The starting design was an antibody Fv set against a helical face of a bacterial protein, the large polyvalent protein-associated domain-containing protein, of which the sequence here may be a single domain. Every structure and outcome below was computed, and none was measured in a laboratory.

Target: MDDILNKDERFRYMLLDRMRTDCEYYLGNGGRNARELWAGDEQLQIEYMVALYNSFDEDSKPQWLTLDEIYEFKELMCDNSYK

Starting design: VH: DVQLQESGPSLVKPSQTLSLTCSVTGDSKKNSYWSWIRKFPGNRLEYMGYVRKSGRIFYNPSLKSRISITRDTSKNQYYLDLNSVTTEDTATYYCANNQLLYWGQGTLVTVSA VL: DIVLTQSPATLSVTPGNSVSLSCRASQSVYLFLHWYQQKSHESPRLLIKYASFLNSGIPSRFSGSGSGTDFTLSINSVETEDFGMYFCQQDYNSHLTFGGGTKLEIK

Numbering runs sequentially along each chain. The heavy chain met an acidic patch: its S32, N98 and Q99 hydrogen-bonded to target D68, while its Y50, R52 and R56 converged on target E75. The light chain supplied mostly aromatic packing, laying its Y30, L31, F32, Y50 and F53 along the target helix that carries Q43, E47, V50 and N54. Light-chain D91 and Y92 added hydrogen bonds around target Y71 and K74. Each variant was built on the best design so far, the incumbent, and compared with it.

## Light-chain L54→R

With light-chain L54→R, predicted binding held steady. Neither leucine nor arginine made lasting contact with the target, so the added charge presumably had nothing to act on. The starting design remained the incumbent.

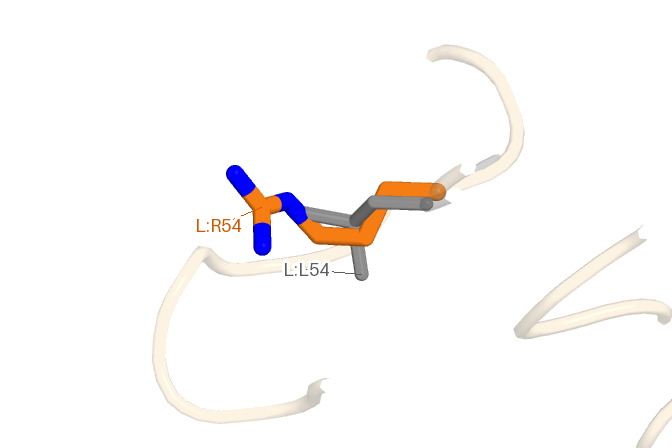
Light-chain L54→R, with the old side chain gray and the new one orange; target residues, blue in close-ups, are too distant to appear here. Dashes in these pictures mark polar contacts in a single prediction; the text goes by what most predictions agree on, which may be fewer bonds.

## Heavy-chain R52→P and light-chain F53→T

Against the target, the variant with heavy-chain R52→P and light-chain F53→T was predicted to perform far worse than the incumbent. The arginine had formed a salt bridge with target E75, and the phenylalanine had rested on target A51 and N54. The variant could not be placed reliably. Proline removes the charge and constrains the backbone, while threonine offers less packing surface, so either could have been responsible.

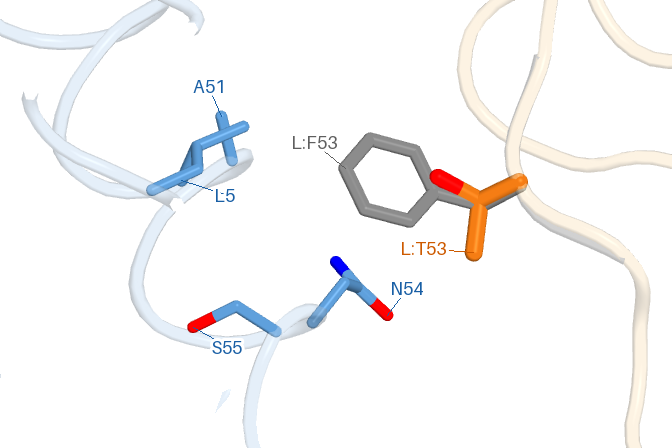
Light-chain F53→T, overlaid on the earlier pose near target L5, A51, N54 and S55.

## Heavy-chain R56→Y and light-chain S94→V

Together, heavy-chain R56→Y and light-chain S94→V seemed to leave modelled affinity far lower. The arginine had lain against target E75 and paired with its charge, whereas the serine only grazed it. No dependable binding geometry emerged. Losing the salt bridge is a plausible cause, though the mutations were not separated.

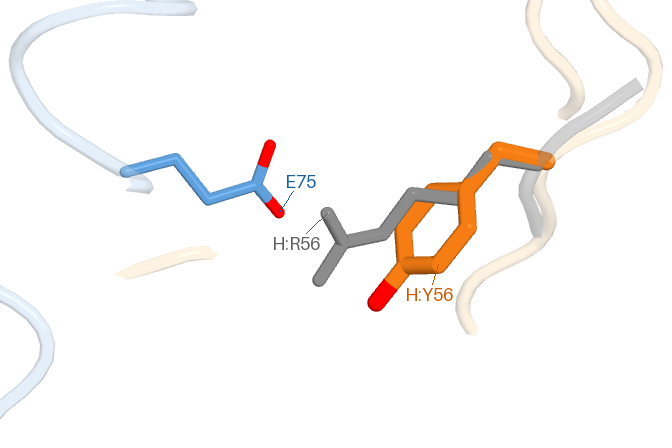
Heavy-chain R56→Y, overlaid on the earlier pose beside target E75.

## Light-chain Y30→F

With light-chain Y30→F, computed binding weakened sharply. The tyrosine had leaned on target Q43 and E47, and the variant's position was uncertain. Phenylalanine lacks only the hydroxyl, which may have suited these polar neighbours, but no hydrogen bond from it had been seen. The contacts did not explain so large a loss.

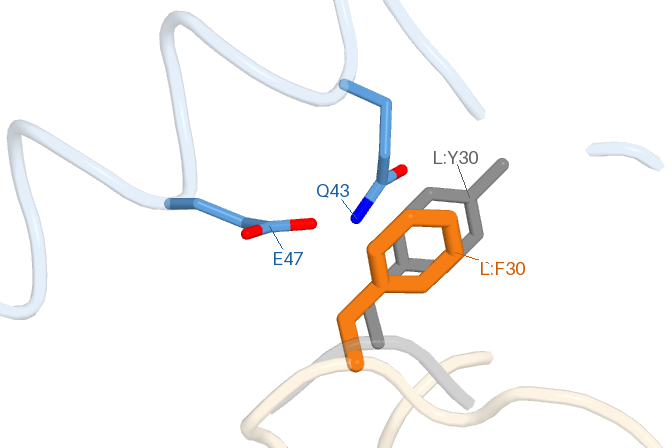
Light-chain Y30→F beside target Q43 and E47.

## Light-chain F53→A and S94→R

The variant with light-chain F53→A and S94→R was predicted to perform on par with the incumbent, and was not kept. Alanine gave up the packing on target A51 and N54, while arginine formed salt bridges with target E75 and D79 and a hydrogen bond to target S81. Meanwhile, heavy-chain R56 lost its bridge to target E75, and light-chain K49 its hydrogen bond to target N54. Gains and losses may have cancelled.

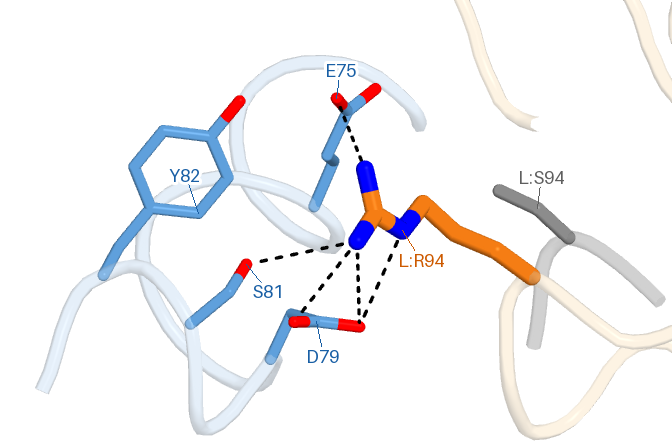
Light-chain S94→R with target E75, D79, S81 and Y82.

## Light-chain K49→R and N93→D

Light-chain K49→R with N93→D appeared to leave predicted affinity much lower. The lysine, a framework residue, had hydrogen-bonded to target N54, and the asparagine had brushed target K74. Both mutations look modest, yet the variant found no convincing placement. The old contacts did not reveal which one mattered.

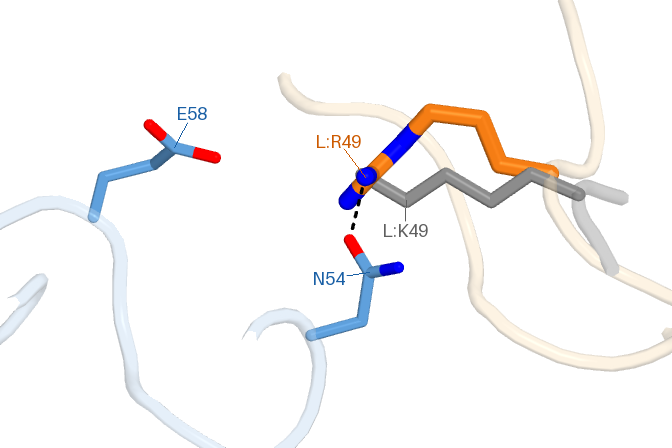
Light-chain K49→R near target N54 and E58.

## Heavy-chain R56→Y and light-chain K49→H

With heavy-chain R56→Y and light-chain K49→H, predicted binding fell steeply. The replaced residues had supplied a salt bridge to target E75 and a hydrogen bond to target N54, respectively, and the new contacts could not be trusted. Each position had also been mutated in an earlier poor variant, which cast suspicion on both without isolating either.

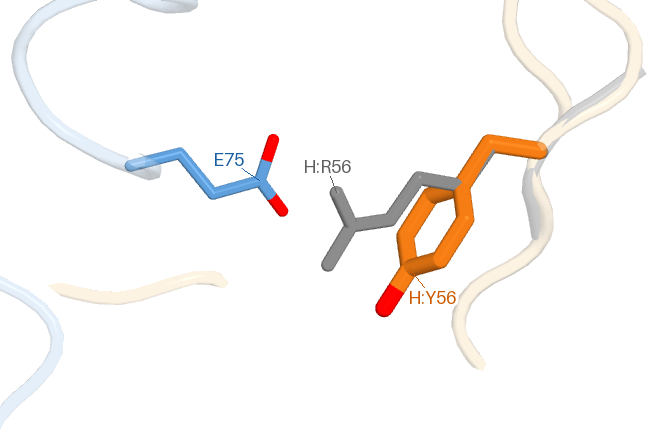
Heavy-chain R56→Y and target E75, with the variant superimposed on the earlier pose.

## Heavy-chain N98→D

The heavy-chain N98→D variant performed about as well as the incumbent in the prediction. Asparagine had touched and hydrogen-bonded to target D68, whereas aspartate put a negative charge beside it. Like charges ordinarily repel, so the contacts did not account for this tolerance. The starting design stayed in place.

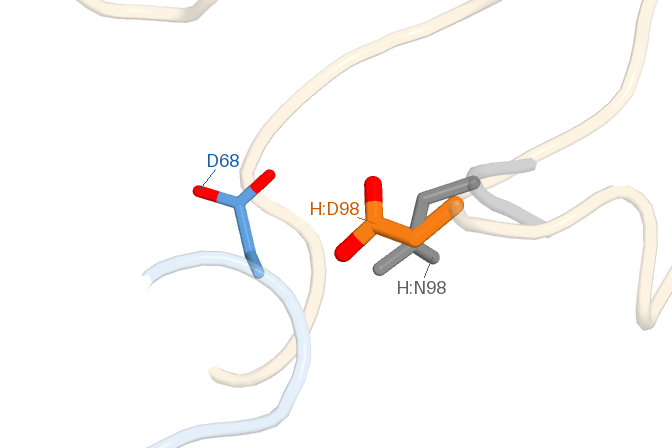
Heavy-chain N98→D beside target D68.

## Heavy-chain Y33→K

Heavy-chain Y33→K seemed to leave computed affinity far higher, and this variant became the incumbent. Tyrosine had only skimmed target D68 and Y71, but lysine formed a salt bridge with target E75. Nearby, heavy-chain Y50 settled against target E75, and heavy-chain R52 gained a bridge to target D68 and packing on target E72.

Hydrogen bonds to target D68 from heavy-chain N98 and the heavy-chain S32 backbone were lost, as was the contact between heavy-chain Q99 and target L67. A flexible, positive side chain probably suited this cluster of carboxylates better than a bulky, underused ring.

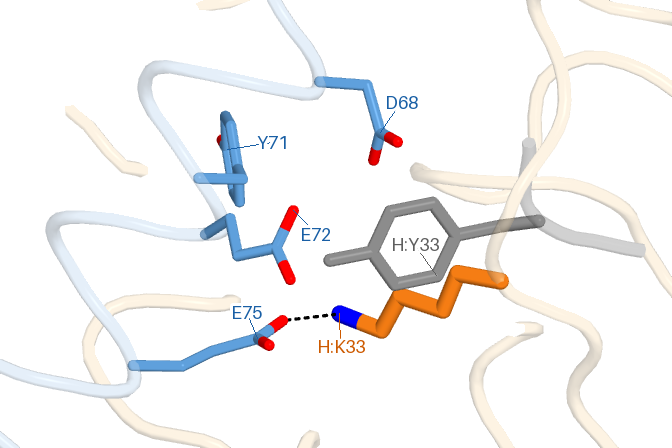
Heavy-chain Y33→K among target D68, Y71, E72 and E75.

## Heavy-chain L100→K

With heavy-chain L100→K, modelled binding weakened greatly. Neither residue held a steady target contact, but the binder shifted. Heavy-chain Y50 left target E75 for D79, heavy-chain R52 reached the backbone of target E75, and heavy-chain S32 lost its hydrogen bond to target D68. The leucine may have supported the binder's own shape, influencing the interface indirectly.

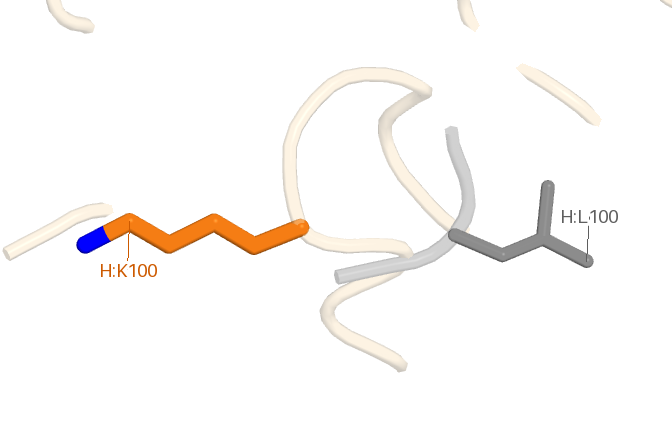
Heavy-chain L100→K, with the old binder overlaid on the new pose and no target residue near enough to draw.

## Heavy-chain L100→K and light-chain N93→D

Against the target, the variant combining heavy-chain L100→K and light-chain N93→D was predicted to do far worse than the incumbent. Neither new residue engaged the target steadily, and the asparagine's faint contact with target K74 disappeared. The binder again shifted, moving heavy-chain Y50 from target E75 to D79. Since the lysine alone had done much the same, it was probably sufficient here.

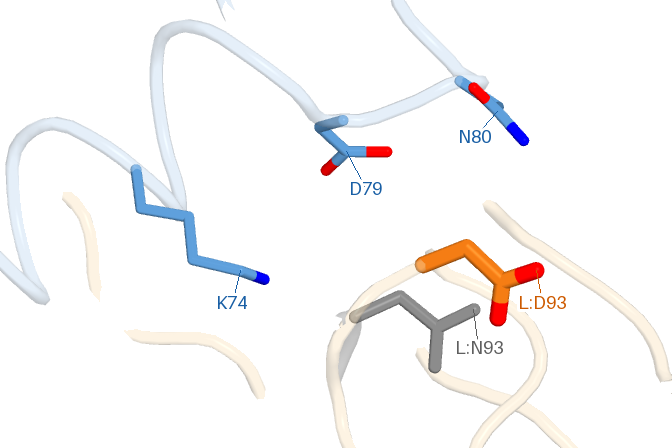
Light-chain N93→D near target K74, D79 and N80.

## Heavy-chain Q99→L and light-chain N93→D

Heavy-chain Q99→L with light-chain N93→D appeared to leave expected affinity far lower. Glutamine had hydrogen-bonded to target D68 and rested against target Y71, and the variant yielded no reliable arrangement. A leucine side chain cannot make that hydrogen bond, which offers one explanation, but the accompanying aspartate could also have contributed.

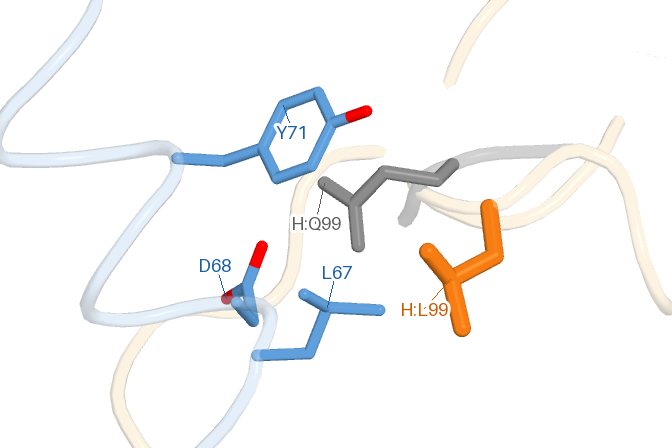
Heavy-chain Q99→L, overlaid on the earlier pose near target L67, D68 and Y71.

## Heavy-chain R52→M

With heavy-chain R52→M, predicted binding dropped sharply. In the incumbent, this arginine bridged to target D68, E72 and E75; with methionine, the binder's placement became doubtful. Methionine is also long and flexible but carries no charge, suggesting that the position depended on arginine's charged, hydrogen-bonding tip.

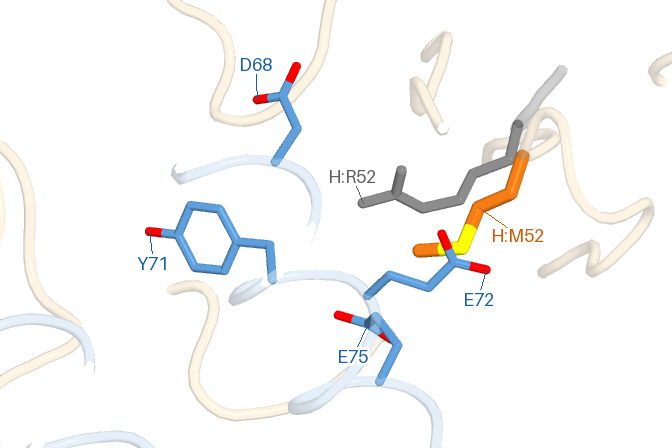
Heavy-chain R52→M among target D68, Y71, E72 and E75.

## Heavy-chain S32→G and light-chain Y50→A

The variant with heavy-chain S32→G and light-chain Y50→A was predicted to perform better than the incumbent and replaced it, retaining heavy-chain K33. The serine's hydrogen bond to target D68 gave way to a glancing contact. The tyrosine had lain against target V50, N54, L67 and Y71 and hydrogen-bonded to the last, whereas alanine scarcely reached target V50 and N54.

Elsewhere, light-chain L31 gained a backbone hydrogen bond to target E47, and light-chain K49 and F53 gained packing on target N54 and A51, respectively, although light-chain F32 left target Y71. Smaller side chains may have let their neighbours seat better, but neither mutation could be credited alone.

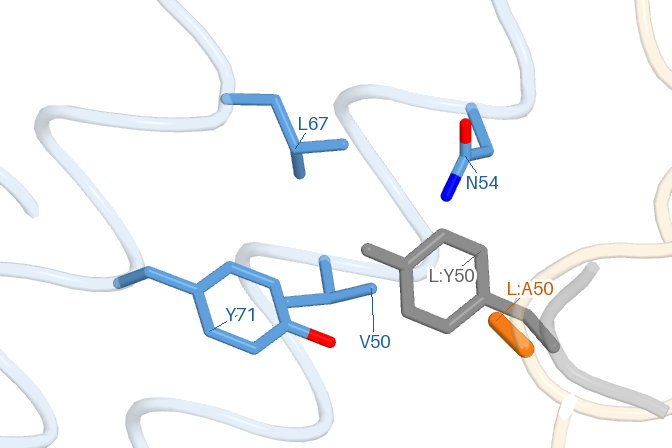
Light-chain Y50→A with target V50, N54, L67 and Y71.

## Heavy-chain R52→Y

Heavy-chain R52→Y seemed to leave modelled affinity much lower. Tyrosine touched and hydrogen-bonded to target E75, but the arginine's salt bridges to target D68, E72 and E75 were gone, along with the bond from light-chain L31 to target E47. As with methionine, a neutral residue apparently could not replace a charge shared across the acidic patch.

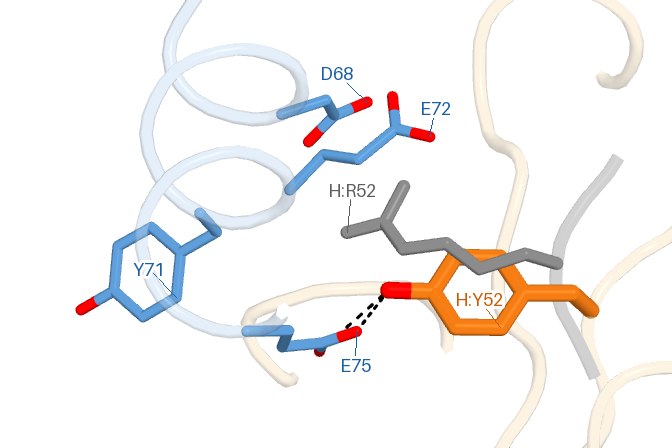
Heavy-chain R52→Y facing target D68, Y71, E72 and E75.

## Heavy-chain Y50→K

With heavy-chain Y50→K, computed binding became far weaker. Lysine replaced the tyrosine's packing and hydrogen bond at target E75 with a salt bridge. However, heavy-chain K33 switched from target E75 to D68, and heavy-chain R52 lost its bridge to target D68 and its packing on target E72. The extra cation probably competed for a carboxylate that was already well served.

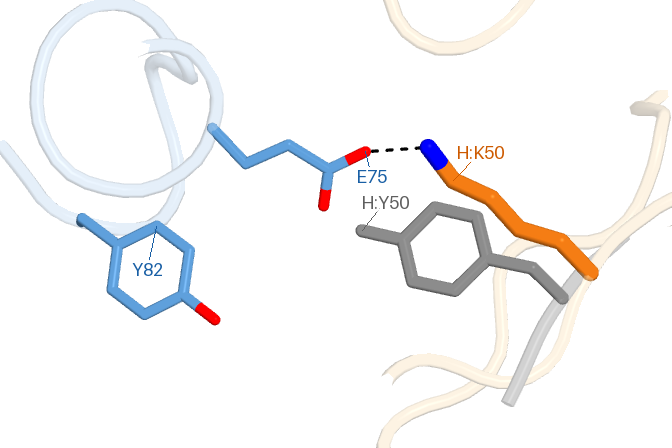
Heavy-chain Y50→K beside target E75 and Y82.

## Light-chain S56→F and S94→G

Against the target, the variant with light-chain S56→F and S94→G was predicted to perform worse than the incumbent. Phenylalanine lay against target E58, just as serine had. Glycine gave up faint contacts with target E75 and D79, and heavy-chain R56 came away from target L76. A hydrophobic ring beside a carboxylate or a looser loop might explain the decline.

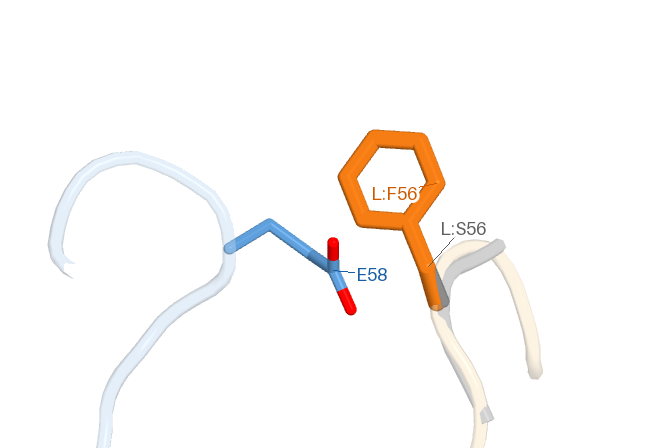
Light-chain S56→F beside target E58.

## What the predictions favored

The best design carried heavy-chain S32→G and Y33→K with light-chain Y50→A. It was predicted to bind far better than the starting design, through a confidently modelled interface.

Final design: VH: DVQLQESGPSLVKPSQTLSLTCSVTGDSKKNGKWSWIRKFPGNRLEYMGYVRKSGRIFYNPSLKSRISITRDTSKNQYYLDLNSVTTEDTATYYCANNQLLYWGQGTLVTVSA VL: DIVLTQSPATLSVTPGNSVSLSCRASQSVYLFLHWYQQKSHESPRLLIKAASFLNSGIPSRFSGSGSGTDFTLSINSVETEDFGMYFCQQDYNSHLTFGGGTKLEIK

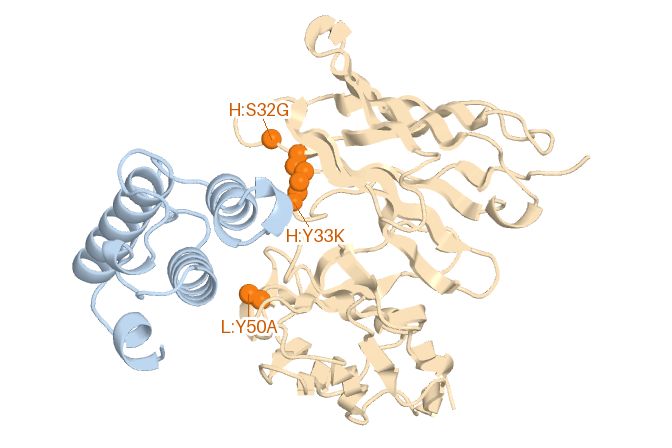
The final complex, with the target pale blue, the binder pale orange and side chains that differ from the start shown as orange spheres.

Above all, the predictions favored well-placed positive charge facing target D68, E72 and E75. Single mutations supported lysine at heavy-chain 33, arginine at heavy-chain 52 and a neutral, hydrogen-bonding tyrosine at heavy-chain 50. Heavy-chain R56 and Q99 also looked worth keeping, on the weaker evidence of paired mutations.

Along the target helix from Q43 to N54, the favored design kept tyrosine at light-chain 30 and hydrophobic packing from light-chain L31, F32 and F53. Light-chain D91 and Y92, never varied, maintained their hydrogen bonds around target Y71 and K74. Small residues at heavy-chain 32 and light-chain 50 were favored as a pair.

The predictions argued against neutralizing heavy-chain R52, removing the hydroxyl of light-chain Y30, or putting lysine at heavy-chain 50 or 100. Even on this acidic surface, a new salt bridge appeared to help only when it left the existing ones intact.